Scientist: The target is profilin from Saccharomyces cerevisiae, and the starting design is an antibody Fv. How does it sit?

Target sequence: MSWQAYTDNLIGTGKVDKAVIYSRAGDAVWATSGGLSLQPNEIGEIVQGFDNPAGLQSNGLHIQGQKFMLLRADDRSIYGRHDAEGVVCVRTKQTVIIAHYPPTVQAGEATKIVEQLADYLIGVQY

Starting design: VH: QVQLVQSGAEVKKPGASVKVSCKAFGYTSLDYAIHWVRQAPGQGLEWVGWIFFNDGDTRYAQKFQGRVTMTRDTSISTAYMELSRLRSDDTAVYYCARSSLDNAYALDSWGQGTMVTVSS VL: DIQMTQSPSSVSASVGDRVTIACQASQYVFFFLNWYQQRPGKAPQLLIYAITDLQSGVPSRFSGSGSGTDFTLTINSLQPEDFATYYCQQGFSAPRTFGGGTKLEIK

In silico complex, binder last:
Amino acid sequence: MSWQAYTDNLIGTGKVDKAVIYSRAGDAVWATSGGLSLQPNEIGEIVQGFDNPAGLQSNGLHIQGQKFMLLRADDRSIYGRHDAEGVVCVRTKQTVIIAHYPPTVQAGEATKIVEQLADYLIGVQY
Amino acid sequence: QVQLVQSGAEVKKPGASVKVSCKAFGYTSLDYAIHWVRQAPGQGLEWVGWIFFNDGDTRYAQKFQGRVTMTRDTSISTAYMELSRLRSDDTAVYYCARSSLDNAYALDSWGQGTMVTVSS
Amino acid sequence: DIQMTQSPSSVSASVGDRVTIACQASQYVFFFLNWYQQRPGKAPQLLIYAITDLQSGVPSRFSGSGSGTDFTLTINSLQPEDFATYYCQQGFSAPRTFGGGTKLEIK
């Protein structure tokens, strides 16, 4: 089973238009769909933000150079918003799932589907 | 390839308990789950729950919560399902089945089934 | 719980026919959609996993398709050994749930 199926299916929901899965440490891309690729400092700040959000609170959340206002950051979930679009980052046992939703999607629908996939991965020890 | 061999048929009275075993052959890896699925006569398939073999973690369908206990013994590669306070509508064939990440946790190997009959 | 609705409940067909079986999930199940074959008196056997992937040893006349909530099992050029009951199953969330089954009978 390829990790690419997970990111392709996230986009297939219609609730996100880009998705990437990193290793939990953020040092490897396991899959990406829709052209979502983070700069090393962007993924590094996200990974650190799950344990200590101070850096994200001070600097903001950056995805492909675009700043998103930080809406939530805890040990599992980091949400950001820019105008009507946004990003959802969720950490599992072995991965970080990052997805972007366009202005036409309600934030709650995007967060729900990404969190549901994270629940599945955690439930199967990923 | 894993073969799953289950214990023999059981006849029980209402209110009793039954414990079905499922022994895995051909593999010693602990990175899999054993699921239990039942099929009443002439009916479809119903998931009862699972146990992860490596740490013994369990999940049960809500319908069975409080009546089912799943355990395993890693030294003999055997999983168990115990169902208590049996009623006539628990009459079914009980299957064990294996899943792993290799097939996206599909049920890729099945035991032969254990008929459990609950009658007055 | 995610409900899996299978149709038809039964179908009569001849050797050599093409048969399709539909399965619909009440919620999005990603690619965690599996198909099982059960011959009378036997345990189910995995046929297709992850919508489209054939289990080892399954003939290429079997194929799966679909996405999200709507899925199809197709059997091209039916063989005598294909007359059985077929189940779809979602593996996305607990409880794992199955469709009601489709019995494929010889005409």
């Amino acid at each position: 089973m390829s990790w690419q199926a997970y990111t392709d299916n996230l986009i297939g929901t219609g609730k996100v238009d880009k998705a990437v899965i990193y290793s939990r440490a953020g040092d490897a891309v396991w899959a990406t769909s829709g052209g979502l690729s983070l700069q090393p400092n962007e993924i590094g700040e996200i990974v650190q933000g799950f344990d200590n959000p101070a850096g994200l609170q001070s600097n903001g959340l950056h995805i492909q150079g675009q700043k998103f206002m930080l809406l939530r950051a805890d040990d599992r979930s980091i949400y950001g918003r820019h105008d009507a679009e946004g990003v959802v980052c969720v950490r599992t046992k072995q991965t970080v799932i990052i997805a972007h939703y366009p202005p036409t999607v309600q934030a709650g629908e995007a967060t729900k589907i990404v969190e549901q996939l994270a629940d599945y991965l955690i439930g199967v020890q990923y | 390839q894993v073969q799953l061999v289950q214990s023999g048929a059981e006849v029980k009275k209402p209110g009793a308990s039954v414990k079905v075993s499922c022994k895995a052959f051909g593999y010693t890896s602990l990175d899999y789950a054993i699921h239990w699925v039942r099929q009443a006569p002439g009916q479809g398939l119903e998931w009862v729950g699972w146990i992860f073999f490596n740490d013994g973690d369990t999940r049960y369908a809500q319908k069975f919560q409080g009546r089912v206990t799943m355990t395993r013994d890693t030294s003999i590669s055997t999983a168990y399902m115990e169902l208590s306070r049996l009623r006539s509508d628990d009459t079914a064939v009980y299957y064990c089945a294996r899943s792993s990440l290799d097939n996206a946790y599909a049920l890729d190997s099945w035991g032969q089934g254990t008929m459990v009959t609950v009658s007055s | 719980d995610i409900q899996m609705t299978q149709s038809p409940s039964s179908v009569s067909a001849s050797v050599g026919d093409r048969v399709t079986i539909a399965c619909q999930a009440s919620q999005y199940v990603f690619f965690f959609l599996n198909w099982y074959q059960q011959r009378p008196g036997k345990a189910p056997q995995l046929l297709i996993y992850a919508i489209t992937d054939l289990q080892s040893g399954v003939p290429s006349r079997f194929s799966g398709s679909g996405s999200g909530t709507d899925f199809t099992l197709t059997i091209n050029s039916l063989q005598p050994e294909d007359f059985a009951t077929y189940y779809c199953q979602q593996g996305f969330s607990a409880p794992r749930t199955f469709g009601g089954g489709t019995k494929l009978e010889i005409k």

Colleague: All structures and binding outcomes here are computed estimates, and none has been measured. Numbering runs sequentially along each chain, with HC and LC marking the antibody's heavy and light chains.

LC aromatics cover a helical face of profilin. LC Phe30 lies against target Asn9, Leu10, Thr13, Ile113 and Leu117, and LC Phe92 against target Gln116, Leu117 and Tyr120. LC Phe31 covers the target's N-terminal end, while LC Phe32 meets target Tyr6 and Tyr120. LC Tyr28 hydrogen-bonds to the backbone of target Asn9. HC Leu101 and Tyr105 reach profilin's C-terminal end.

Scientist: With LC Tyr28Thr and LC Phe92Tyr, would you call the result a stronger or weaker binder?

Colleague: Weaker, by prediction, and its pose is uncertain. In CDR-L1, threonine may be too short to reach target Asn9 and Thr13 as tyrosine does. In CDR-L3, the added hydroxyl may sit poorly near target Leu117. Either could be responsible.

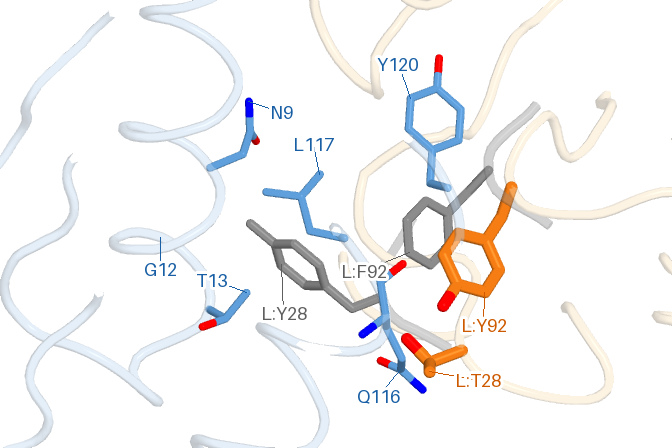
LC Phe92Tyr and Tyr28Thr, with old side chains gray, new ones orange, and target residues including Asn9, Thr13, Leu117 and Tyr120 blue. These views use one predicted model apiece and draw its polar contacts as dashes; some don't hold up in repeat predictions, and the text doesn't count them.

Scientist: Compare LC Tyr28His plus LC Phe30Val with the best design so far: which binds more tightly?

Colleague: The starting design is predicted to. The variant has no dependable placement, but valine probably cannot span both target helices as LC Phe30 does, and histidine may miss the hydrogen bond to target Asn9.

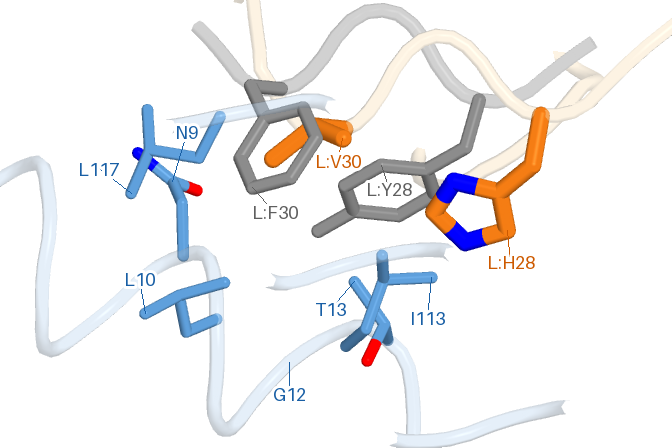
LC Phe30Val and Tyr28His with target Asn9, Leu10, Thr13, Ile113 and Leu117.

Scientist: If the binder carried HC Tyr105Trp and LC Phe30Val, would binding get stronger?

Colleague: No, it is expected to weaken. HC Tyr105, in CDR-H3, rests on target Val124 and hydrogen-bonds to its backbone. Tryptophan is bulkier and lacks the hydroxyl, while valine again removes a well-placed ring. The new contacts are unresolved, so these explanations are tentative.

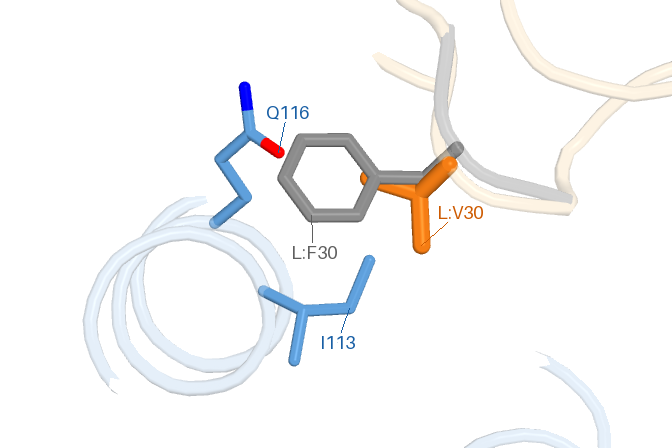
LC Phe30Val with target Ile113 and Gln116, the old binder overlaid on the new pose.

Scientist: Would LC Asp53Lys make a stronger or weaker binder?

Colleague: Weaker, as modelled. This CDR-L2 aspartate only grazes target Met1. A positive charge near profilin's amino terminus might be unfavorable, but without a reliable pose the contacts don't explain the loss.

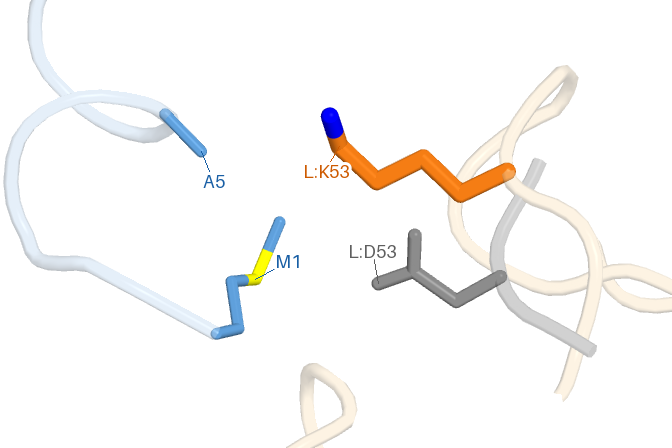
LC Asp53Lys with target Met1 and Ala5.

Scientist: Which binds more tightly, the HC Leu30Thr variant or the best design so far?

Colleague: Neither; the predictions look equivalent. Neither side chain at this CDR-H1 position steadily touches profilin. Elsewhere, hydrogen bonds appear to target Gln125 and Met1, while those from HC Tyr105 and LC Tyr28 disappear, perhaps an even trade. Leucine stays.

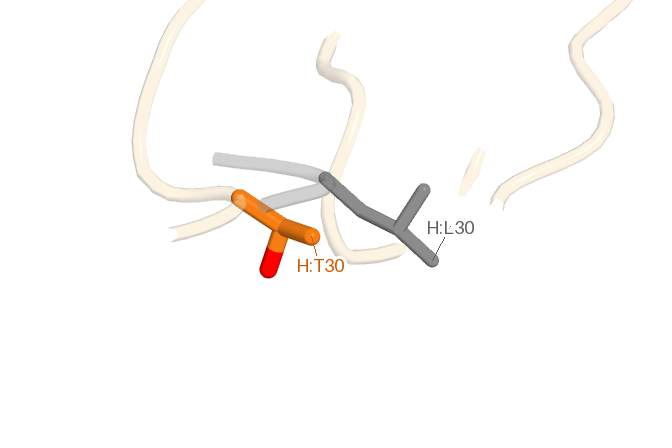
HC Leu30Thr, with no target residue close enough to draw.

Scientist: Would HC Phe52Asp with LC Tyr28His strengthen binding?

Colleague: No, predicted binding weakens. HC Phe52, in CDR-H2, brushes target Gly123, Val124 and Gln125, where aspartate might lose water without gaining a partner. Histidine could again cost the bond to target Asn9. The variant's geometry is too doubtful to tell.

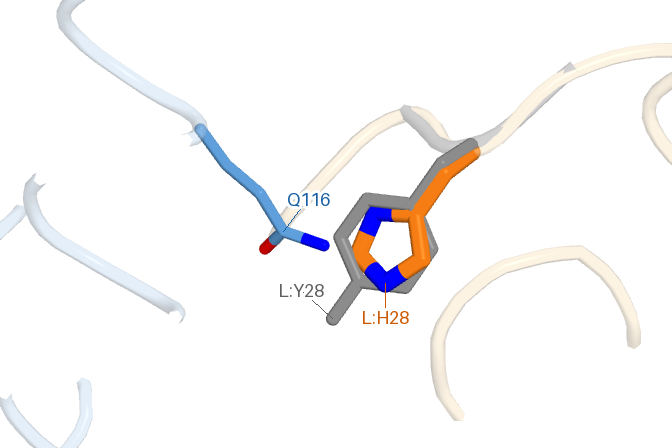
LC Tyr28His with target Gln116, the old binder overlaid on the new pose.

Scientist: Would you call LC Arg96Phe stronger or weaker?

Colleague: Neither; its computed binding is comparable. This CDR-L3 arginine makes only marginal contact with target Tyr120, so there may be little to lose, although phenylalanine's placement is uncertain. Arginine stays.

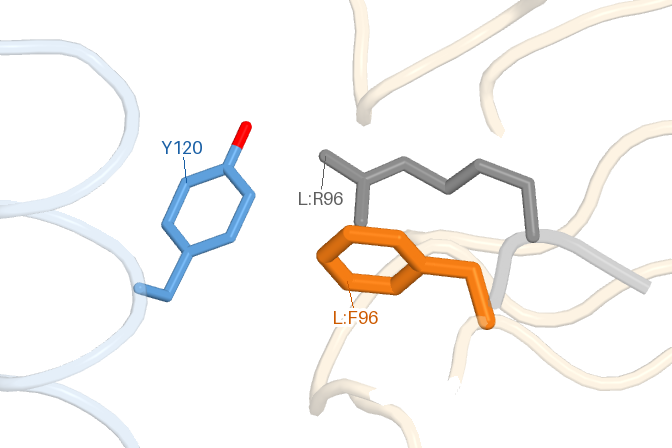
LC Arg96Phe with target Tyr120.

Scientist: Set LC Phe92Leu plus LC Pro95Arg against the best design so far. Which binds more tightly?

Colleague: The predictions still favor the starting design. Leucine may cover target Gln116, Leu117 and Tyr120 less fully than a flat ring. LC Pro95 has no lasting target contact but could hold CDR-L3 in shape. No trustworthy pose distinguishes these possibilities.

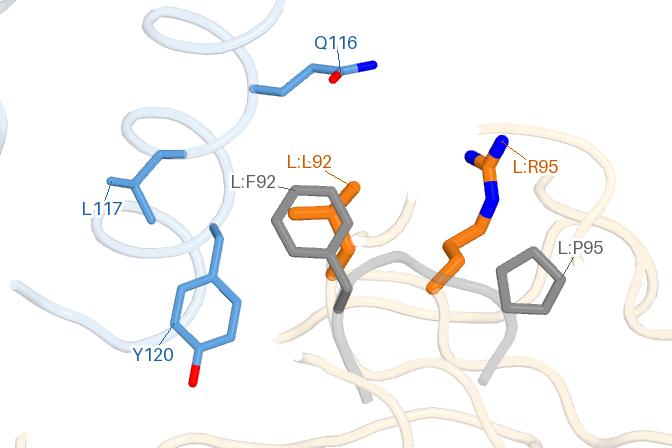
LC Phe92Leu and Pro95Arg with target Gln116, Leu117 and Tyr120.

Scientist: If the binder carried LC Gly91Phe, would binding get stronger?

Colleague: Yes, much stronger by prediction, making this the best design so far. Yet phenylalanine, like glycine, only skims target Tyr120. The contacts change in CDR-H3. HC Ala104 gains a backbone hydrogen bond to target Tyr120 and settles against target Val124, which HC Tyr105 releases. HC Leu101 moves from target Tyr126 to Gln125. The new ring plausibly acts indirectly, stiffening CDR-L3 or supporting the neighboring CDR-H3.

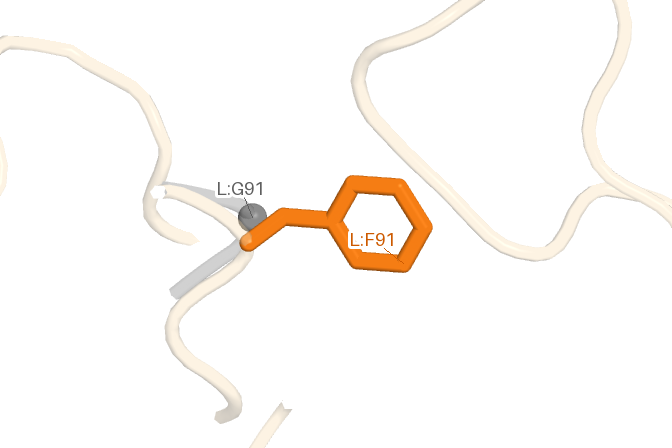
LC Gly91Phe, with no target residue near enough to show.

Scientist: On that background, is LC Phe30Leu stronger or weaker?

Colleague: Far weaker, in the prediction. Here the ring touches target Asn9, Leu10, Ile113 and Leu117. The variant cannot be placed reliably, but leucine is also hydrophobic, so this single substitution suggests that the patch needs the ring's size and shape.

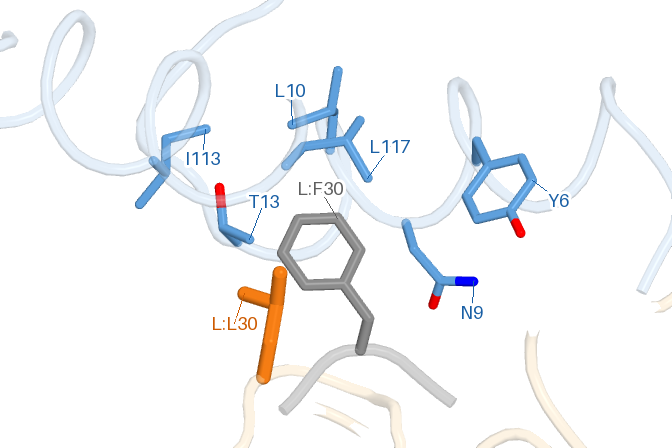
LC Phe30Leu with target Tyr6, Asn9, Leu10, Thr13, Ile113 and Leu117.

Scientist: Which binds more tightly, HC Phe53Met plus LC Phe32Met or the best design so far?

Colleague: The variant is predicted to, and both substitutions carry forward. LC Met32 keeps the contacts with target Tyr6 and Tyr120, and its flexible, sulfur-containing chain may fit those rings better. HC position 53, in CDR-H2, has no consistent target contact before or after. The contacts don't reveal which substitution helps.

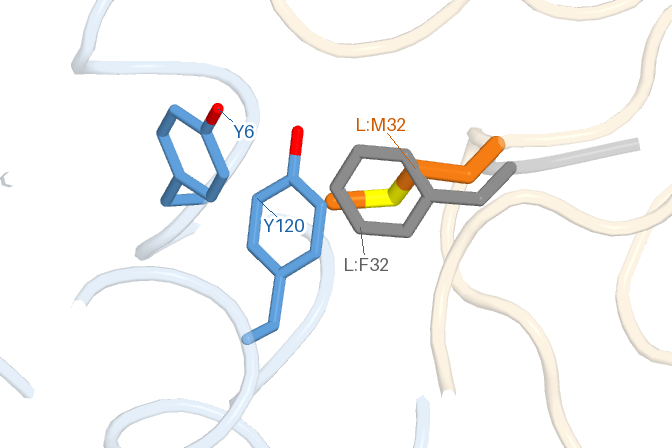
LC Phe32Met with target Tyr6 and Tyr120.

Scientist: Would adding LC Met32Trp and LC Arg96Val strengthen binding?

Colleague: No, modelled binding falls sharply, and the pose becomes unclear. Tryptophan may crowd target Tyr6 and Tyr120, where phenylalanine and methionine both fit. Valine could also contribute, since LC Arg96 now lightly touches target Gly123 and Val124.

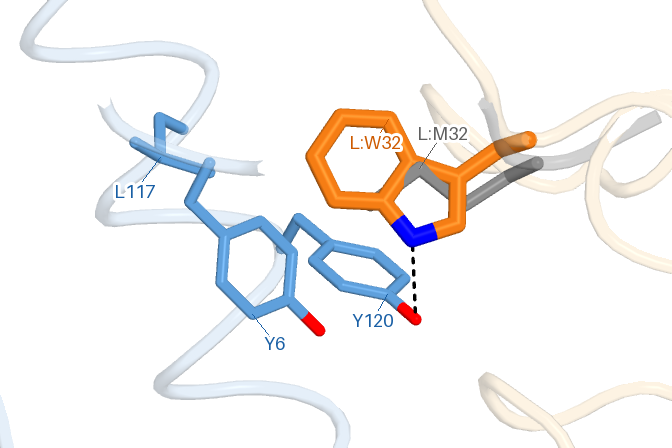
LC Met32Trp with target Tyr6, Leu117 and Tyr120.

Scientist: With HC Trp50Gln and LC Phe31Asn, is the binder stronger or weaker?

Colleague: Much weaker, as computed. HC Trp50, in CDR-H2, lies against target Gly123, and LC Phe31 covers target Met1, Ala5 and Tyr6. Smaller polar amides probably give up that nonpolar coverage, though where they end up is uncertain.

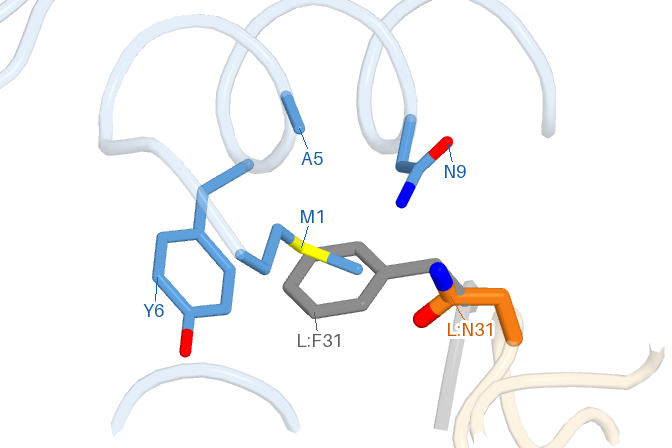
LC Phe31Asn with target Met1, Ala5, Tyr6 and Asn9.

Scientist: Compare HC Trp50Tyr plus HC Ala104Asn with the best design so far. Which is tighter?

Colleague: The variant, by prediction, so both are kept. HC Tyr50 hydrogen-bonds to the backbone of target Gly123, where tryptophan simply rests. HC Asn104 retains alanine's backbone bond to target Tyr120 and its contact with target Val124, and adds a side-chain hydrogen bond to that tyrosine. LC Tyr28 also gains contact with target Asn9. Well-aimed polar groups seem to suit this helix end, but neither substitution is tested alone.

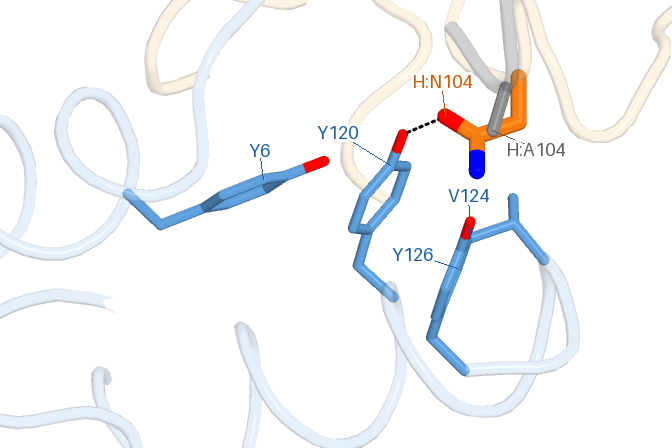
HC Ala104Asn with target Tyr6, Tyr120, Val124 and Tyr126.

Scientist: If the binder carried HC Leu107Met and LC Phe91Gly, would binding get stronger?

Colleague: No, it is predicted to weaken. HC position 107, in CDR-H3, makes no steady target contact either way, and LC position 91 still only grazes target Tyr120. However, HC Asn104 loses its backbone bond to that tyrosine, and HC Phe52 and Leu101 leave target Gln125. New hydrogen bonds to target Gln125 and Tyr126 apparently don't compensate. This fits LC Phe91 supporting CDR-H3, although the methionine may also matter.

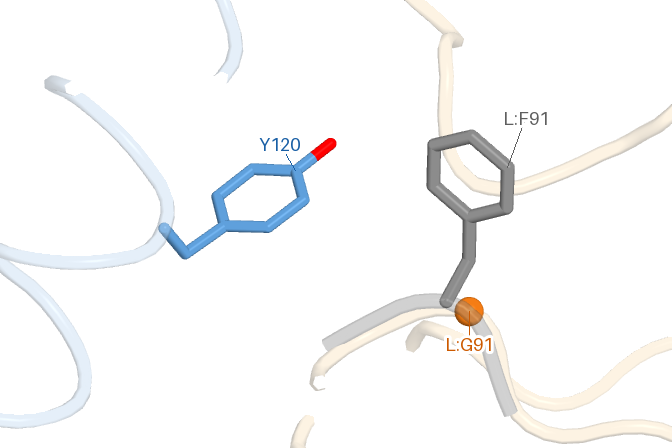
LC Phe91Gly with target Tyr120.

Scientist: Which design comes out best overall?

Colleague: The one carrying LC Gly91Phe, LC Phe32Met, HC Phe53Met, HC Trp50Tyr and HC Ala104Asn. Its predicted binding is far better than the start's, with moderate confidence in the modelled interface.

Final design: VH: QVQLVQSGAEVKKPGASVKVSCKAFGYTSLDYAIHWVRQAPGQGLEWVGYIFMNDGDTRYAQKFQGRVTMTRDTSISTAYMELSRLRSDDTAVYYCARSSLDNNYALDSWGQGTMVTVSS VL: DIQMTQSPSSVSASVGDRVTIACQASQYVFFMLNWYQQRPGKAPQLLIYAITDLQSGVPSRFSGSGSGTDFTLTINSLQPEDFATYYCQQFFSAPRTFGGGTKLEIK

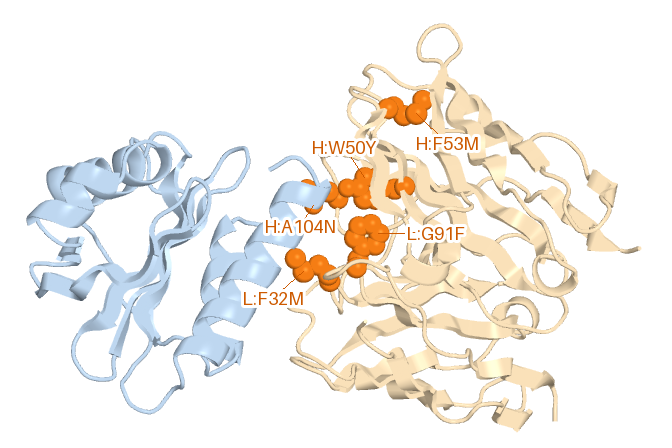
The whole final complex, with profilin pale blue, the binder pale orange, and side chains that differ from the start as orange spheres.

Scientist: What does this target want from a binder?

Colleague: The predictions favor broad aromatic coverage of its helices. The clearest case is LC Phe30, while LC Tyr28, Phe31 and Phe92 draw support only from paired substitutions. Methionine fits at LC position 32, against target Tyr6 and Tyr120. Near profilin's C-terminus, the favored design has hydrogen bonds from HC Tyr50 and Asn104, with HC Phe52 and Leu101 against target Gln125 and LC Phe91 probably supporting CDR-H3. HC Tyr105 holds target Met1.

The predictions argue against shrinking the contacting LC rings or placing lysine at LC position 53. Less directly, they also disfavor tryptophan at LC position 32, glutamine at HC position 50 and glycine at LC position 91.